# Fitting a nanobody to an XRE family regulator

A surface of helices and loops, where polar groups lie among nonpolar ones, poses a chemical problem: a binder must displace water without stranding hydrogen-bonding groups. The site here belonged to a DNA-binding XRE family transcriptional regulator from Bacteroidales, possibly one domain of it. All structures and binding effects are model predictions, and experiments might disagree.

Target: MLRIKEVLKEKGKTIQLLSDEVGITYANMNNIVNEKSTPSLPTLQKIAEALQVPIVELFEPQVMPDSNVIMCPKCGTRLEIKEKE

Starting nanobody: QVQLQESGGGLVQAGDSLRLSCTTSGSVSRIHEWGWFRQAPGEEREFGASITRGGYTEYADSVKGRFTISRDNAKNTVYLQMNSLKAEDTAVYYCAAFEYLTSGYYEPKEYWGQGTQVTVSS

Numbering is sequential along each chain, with no antibody scheme. Every mutation was in the nanobody, and each mutant was built from and compared with the reference, the best design so far.

## 1. S103→G and G104→D

This CDR3 pair was predicted to impair binding severely. S103 had grazed target L17, and the G104 backbone had hydrogen-bonded to target T14. The mutant could not be placed reliably. Glycine allows unusual backbone angles, which position 104 may have needed.

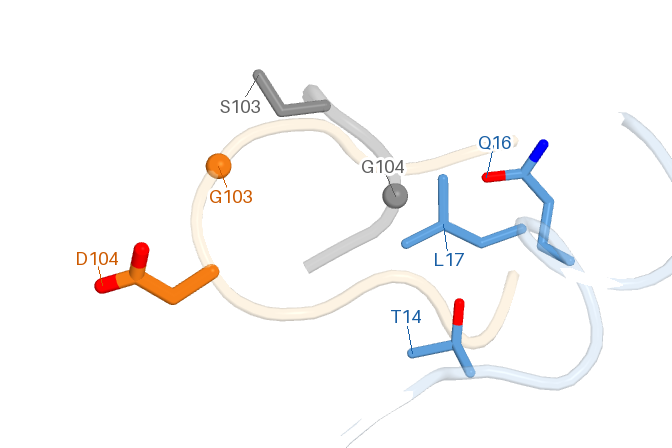
S103→G and G104→D overlaid on the reference pose near target T14, Q16 and L17, with old side chains gray, new ones orange and target residues blue. Only one of the repeated predictions is pictured each time, with dashes for its possible hydrogen bonds; the text counts only contacts that most of the models share.

## 2. G104→N and E107→Q

With these CDR3 mutations, binding was far less likely, by the model. No dependable pose emerged. E107 had hydrogen-bonded to the backbone of target I15 and Q16, where a helix begins. Exposed NH groups there generally suit a carboxylate better than a neutral amide, although losing the glycine could also have been responsible.

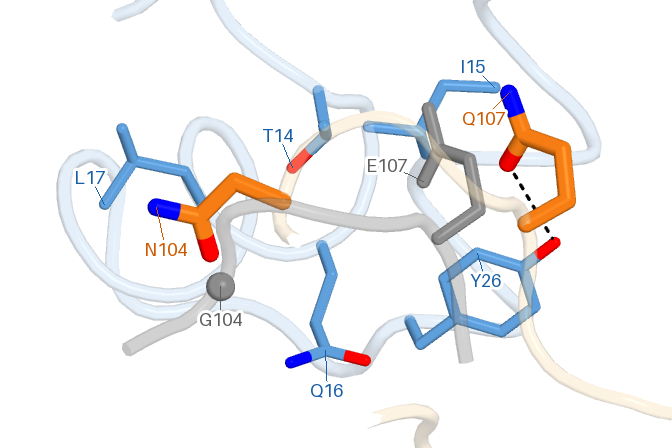
G104→N and E107→Q near target T14, I15, Q16 and Y26.

## 3. E107→N and E110→T

Replacing both CDR3 glutamates gave a mutant predicted to bind much worse. Its position was uncertain. The shorter, neutral side chains may have failed to replace the hydrogen bonds from E107 to the target backbone and from E110 to target Y26.

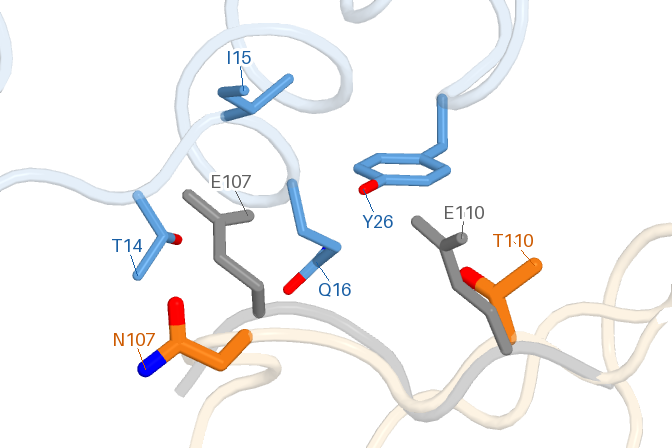
E107→N and E110→T overlaid on the reference pose near target I15, Q16 and Y26.

## 4. Y100→H and P108→D

The model made this CDR3 mutant far less likely to bind. Both original rings had rested against target Q16 and Y26, and no convincing complex formed without them. The polar replacements probably covered that patch poorly, and removing proline may have loosened the loop.

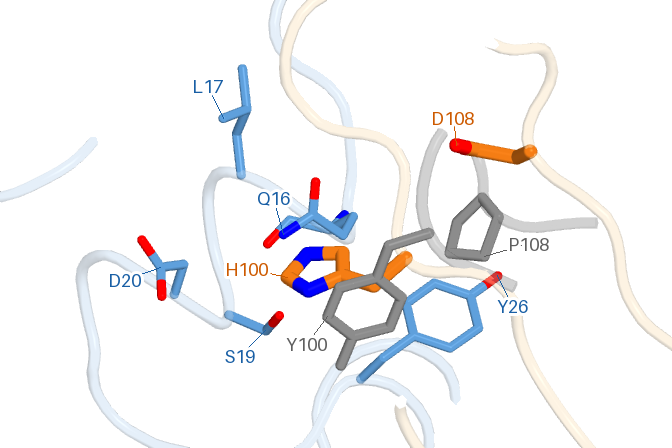
Y100→H and P108→D overlaid on the reference pose near target Q16 and Y26.

## 5. H32→N, T57→I and E58→D

Together, these mutations were predicted to improve binding, and the mutant became the reference. In CDR2, D58 kept the glutamate's hydrogen bonds to target T25 and N28 while giving up contact with I24. Binder I57 now brushed target T25, and binder T52 settled against it. CDR1 position 32 made no lasting contact either way.

Binder R45 and E110 lost hydrogen bonds to target K36 and Y26, respectively, and binder Y56 left T25. A shorter acid may have fitted more neatly, but no mutation was tested alone.

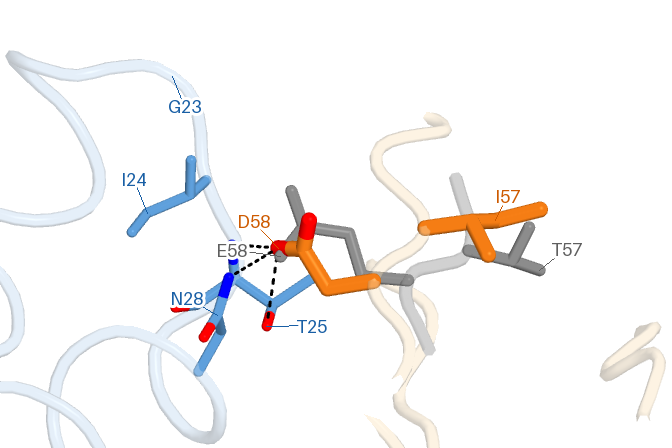
T57→I and E58→D near target I24, T25 and N28.

## 6. E33→R and L101→S

Predicted binding was much worse with this pair. E33 in CDR1 had hydrogen-bonded to the backbone of target Y26 and A27, at the start of another helix, whereas L101 in CDR3 had made no lasting contact. The mutant had no trustworthy pose, plausibly because arginine cannot accept those bonds.

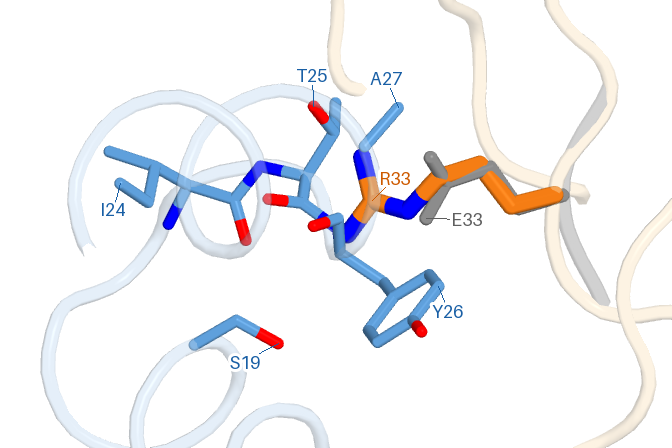
E33→R overlaid on the reference pose near target T25, Y26 and A27.

## 7. E33→L, Y100→K and Y105→N

This combination was also predicted to impair binding greatly, and its placement was unresolved. Leucine removed the CDR1 hydrogen-bond acceptor, while lysine replaced the CDR3 ring beside target Q16 and Y26 with a flexible, charged chain. Either seemed costlier than changing Y105 in CDR3, which had only skimmed target T14.

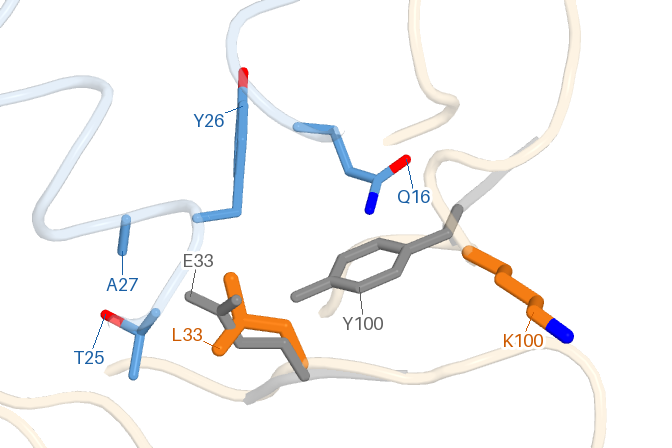
E33→L and Y100→K overlaid on the reference pose near target Q16, Y26 and A27.

## 8. L101→S and Y106→H

The mutant with these CDR3 changes was predicted to bind better and became the reference. S101 gained a hydrogen bond from its backbone to target Q16, suggesting a small adjustment of the loop. H106 lightly touched target T14, as the tyrosine had, and also Q16. That L101→S was tolerated here pointed to E33→R as the trouble in mutant 6.

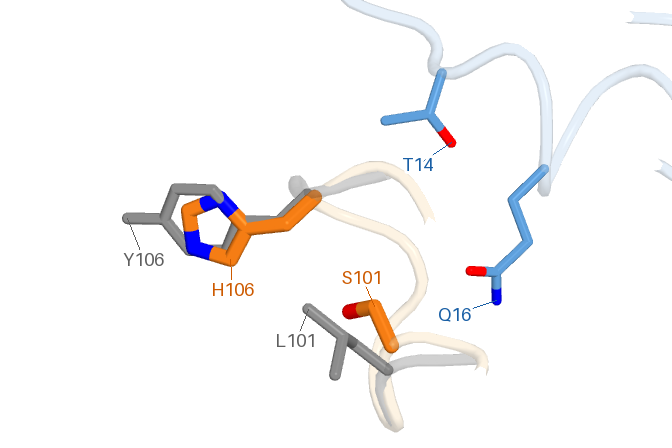
L101→S and Y106→H near target T14 and Q16.

## 9. S50→T and Y100→Q

By the model, these mutations left binding much less likely. S50 in CDR2 had nestled against target T25 and hydrogen-bonded to it. Threonine's extra methyl may have crowded that spot, while glutamine removed the ring at CDR3 position 100. With no reliable pose, the cause stayed open.

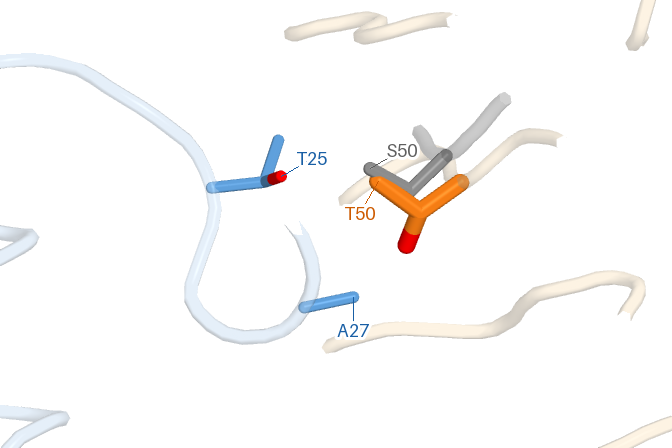
S50→T near target T25 and A27.

## 10. E33→R and D58→P

A large impairment of binding was predicted for this pair, which could not be docked with certainty. It removed the CDR1 acid facing the backbone of target Y26 and A27 and the CDR2 acid bonded to target T25 and N28. Proline has no side-chain acceptor and may also have distorted CDR2.

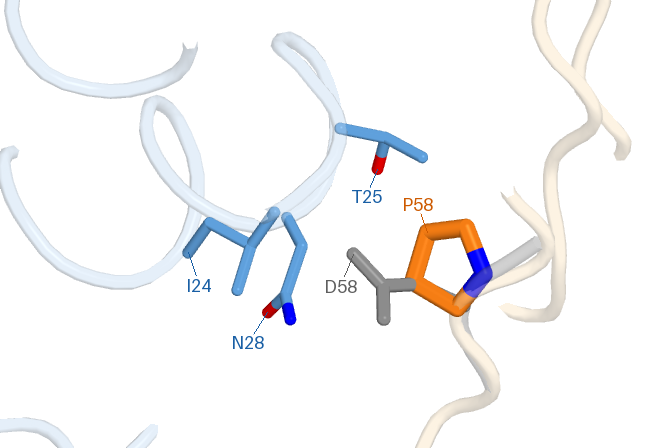
D58→P overlaid on the reference pose near target I24, T25 and N28.

## 11. E107→Y and E110→L

This CDR3 mutant was predicted to bind far worse. It adopted a different pose, with Y107 against target M1 and L110 against target I55 and F59. E110 had only grazed target Y26, so losing the bonds from E107 to target I15 and Q16 was the likelier cause. The new hydrophobic contacts apparently did not compensate.

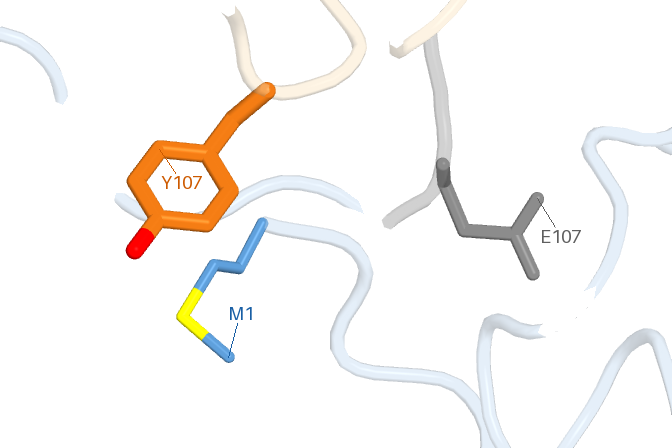
E107→Y near target M1, with the old binder overlaid on the new pose.

## 12. I57→H and S103→D

Predicted binding was essentially unchanged, so the reference was kept. CDR2 position 57 still just brushed target T25, and CDR3 position 103 still lacked a lasting partner, consistent with both being peripheral. Binder S101 gained another hydrogen bond to target Q16, without evident net benefit.

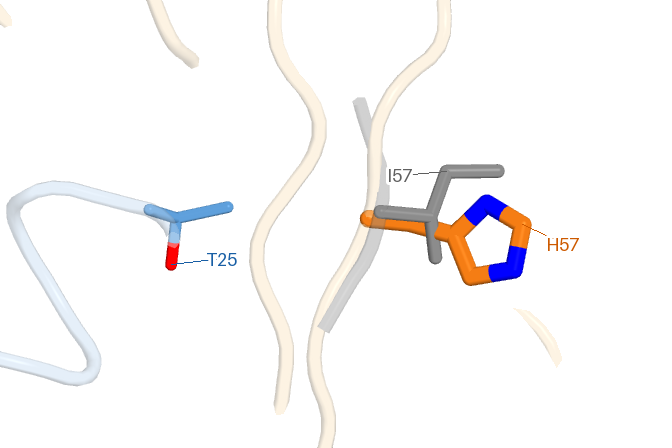
I57→H near target T25.

## 13. Y56→W, S103→G and E110→R

These three mutations were predicted to impair binding, though not drastically. In CDR2, the larger ring at 56 shifted from target G23 and I24 to D20 and G23. In CDR3, G103 skimmed target L17, and R110 hydrogen-bonded to target Y26 and N30. However, binder E107 lost its bond to the target Q16 backbone, which may have outweighed the additions.

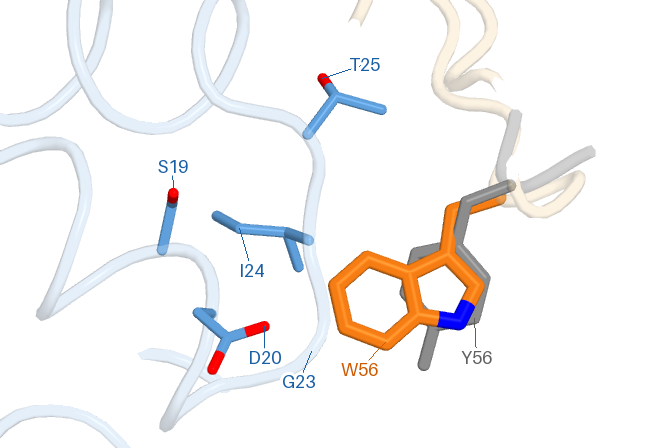
Y56→W near target D20, G23 and I24.

## 14. S50→Q and Y100→N

The model rated this mutant much less likely to bind and found no credible pose. Glutamine may have been too long for the CDR2 serine's place beside target T25. In CDR3, asparagine offered little surface to cover target Q16 and Y26.

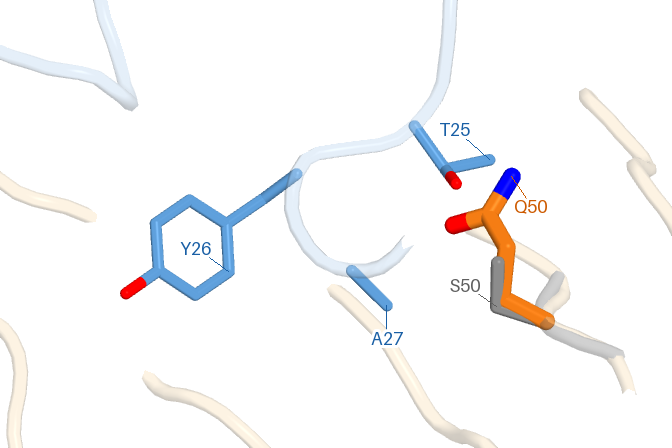
S50→Q overlaid on the reference pose near target T25, Y26 and A27.

## 15. Y56→L and Y100→F

Replacing these tyrosines was predicted to improve binding, and both mutations entered the reference. L56 in CDR2 lay against target I24 and T25 instead of G23 and I24, perhaps a closer fit for a compact nonpolar group. F100 in CDR3 preserved the contacts with target Q16 and Y26, suggesting that the ring mattered more than its hydroxyl. Their separate contributions were unknown.

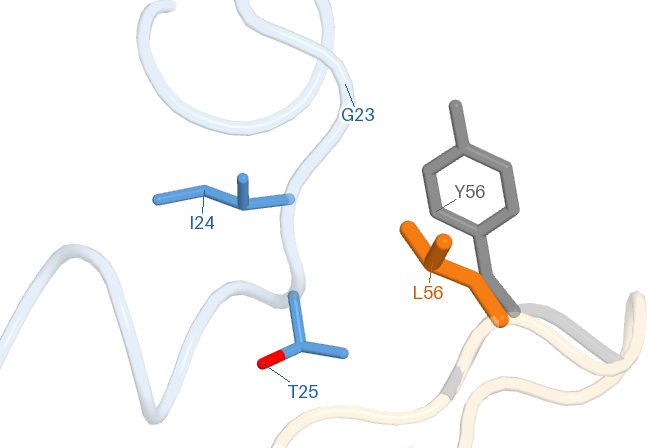
Y56→L near target G23, I24 and T25.

## 16. E33→Y and E107→N

This mutant was predicted to bind far worse, with no well-defined placement. The CDR1 and CDR3 glutamates had each bonded to the backbone at the start of a target helix. Neither a bulky phenol nor a short amide seemed able to stand in.

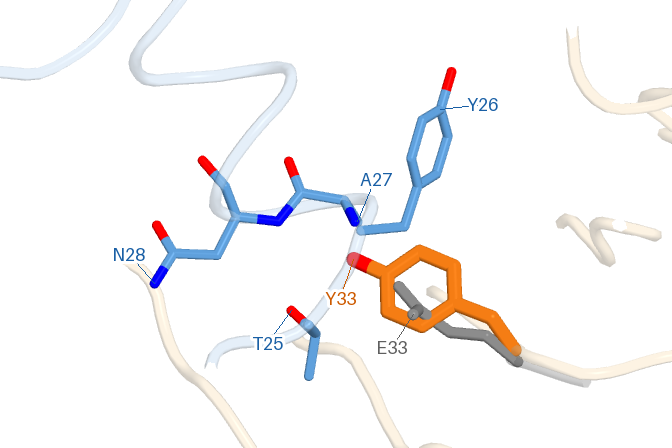
E33→Y overlaid on the reference pose near target T25, Y26 and A27.

## 17. F100→N, S101→Y and E107→S

These CDR3 mutations sharply impaired predicted binding. N100 only grazed target Q16, and S107 only grazed target Y26, having lost the glutamate's hydrogen bonds. Y101 kept the backbone bond to Q16, so that bond did not require serine.

Binder E44 lost its salt bridge to target K36, and G104 its bond to target T14. New contacts from binder D58 to target I24 and from the E99 backbone to target Q16 apparently could not offset these losses.

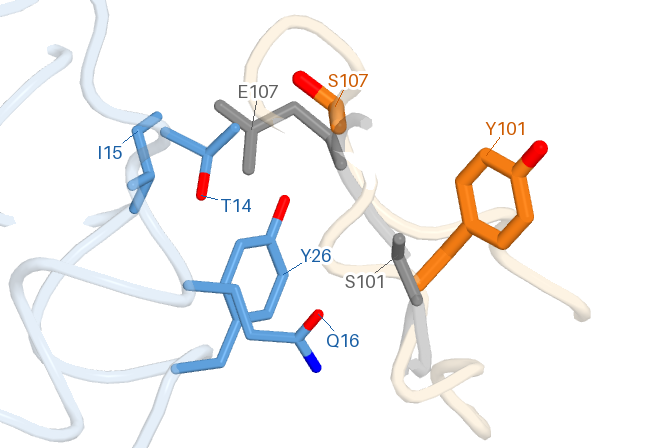
S101→Y and E107→S near target T14, I15, Q16 and Y26.

## What this target wants from a binder

Mutant 15 was the best overall, predicted to bind far better than the start and with a confidently modelled interface. It carried H32→N, Y56→L, T57→I, E58→D, Y100→F, L101→S and Y106→H.

Final nanobody: QVQLQESGGGLVQAGDSLRLSCTTSGSVSRINEWGWFRQAPGEEREFGASITRGGLIDYADSVKGRFTISRDNAKNTVYLQMNSLKAEDTAVYYCAAFEFSTSGYHEPKEYWGQGTQVTVSS

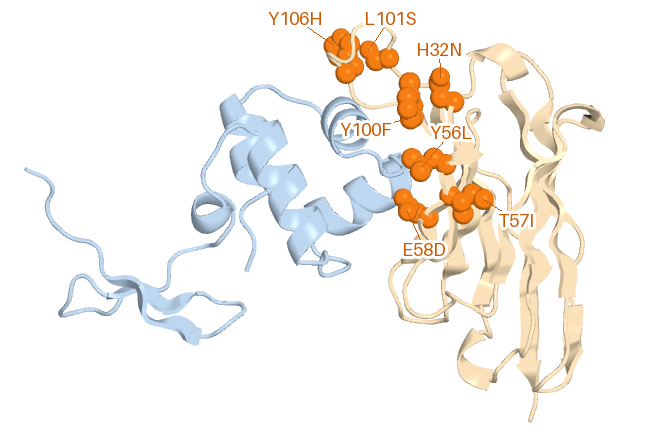
The final complex, with the target pale blue, the binder pale orange and side chains that differ from the start as orange spheres.

The predictions favored glutamates at binder positions 33 and 107, accepting backbone hydrogen bonds at two target helix starts. Around target T25, they favored a small serine at 50, a compact leucine at 56 and an aspartate at 58 that also reached target N28. Binder F98, F100 and P108 covered target Y26, with a six-membered aromatic ring preferred at 100. The backbones of binder S101 and G104 bonded to target Q16 and T14. Framework E44 and F47, never varied, met target K36 and the A27–N31 stretch, respectively.

Because mutations always came in groups, these preferences remain inferences. The predictions argued against removing the acids at 33, 58 or 107, enlarging 50 or 104, placing polar side chains at 100, or trading backbone hydrogen bonds for new peripheral contacts.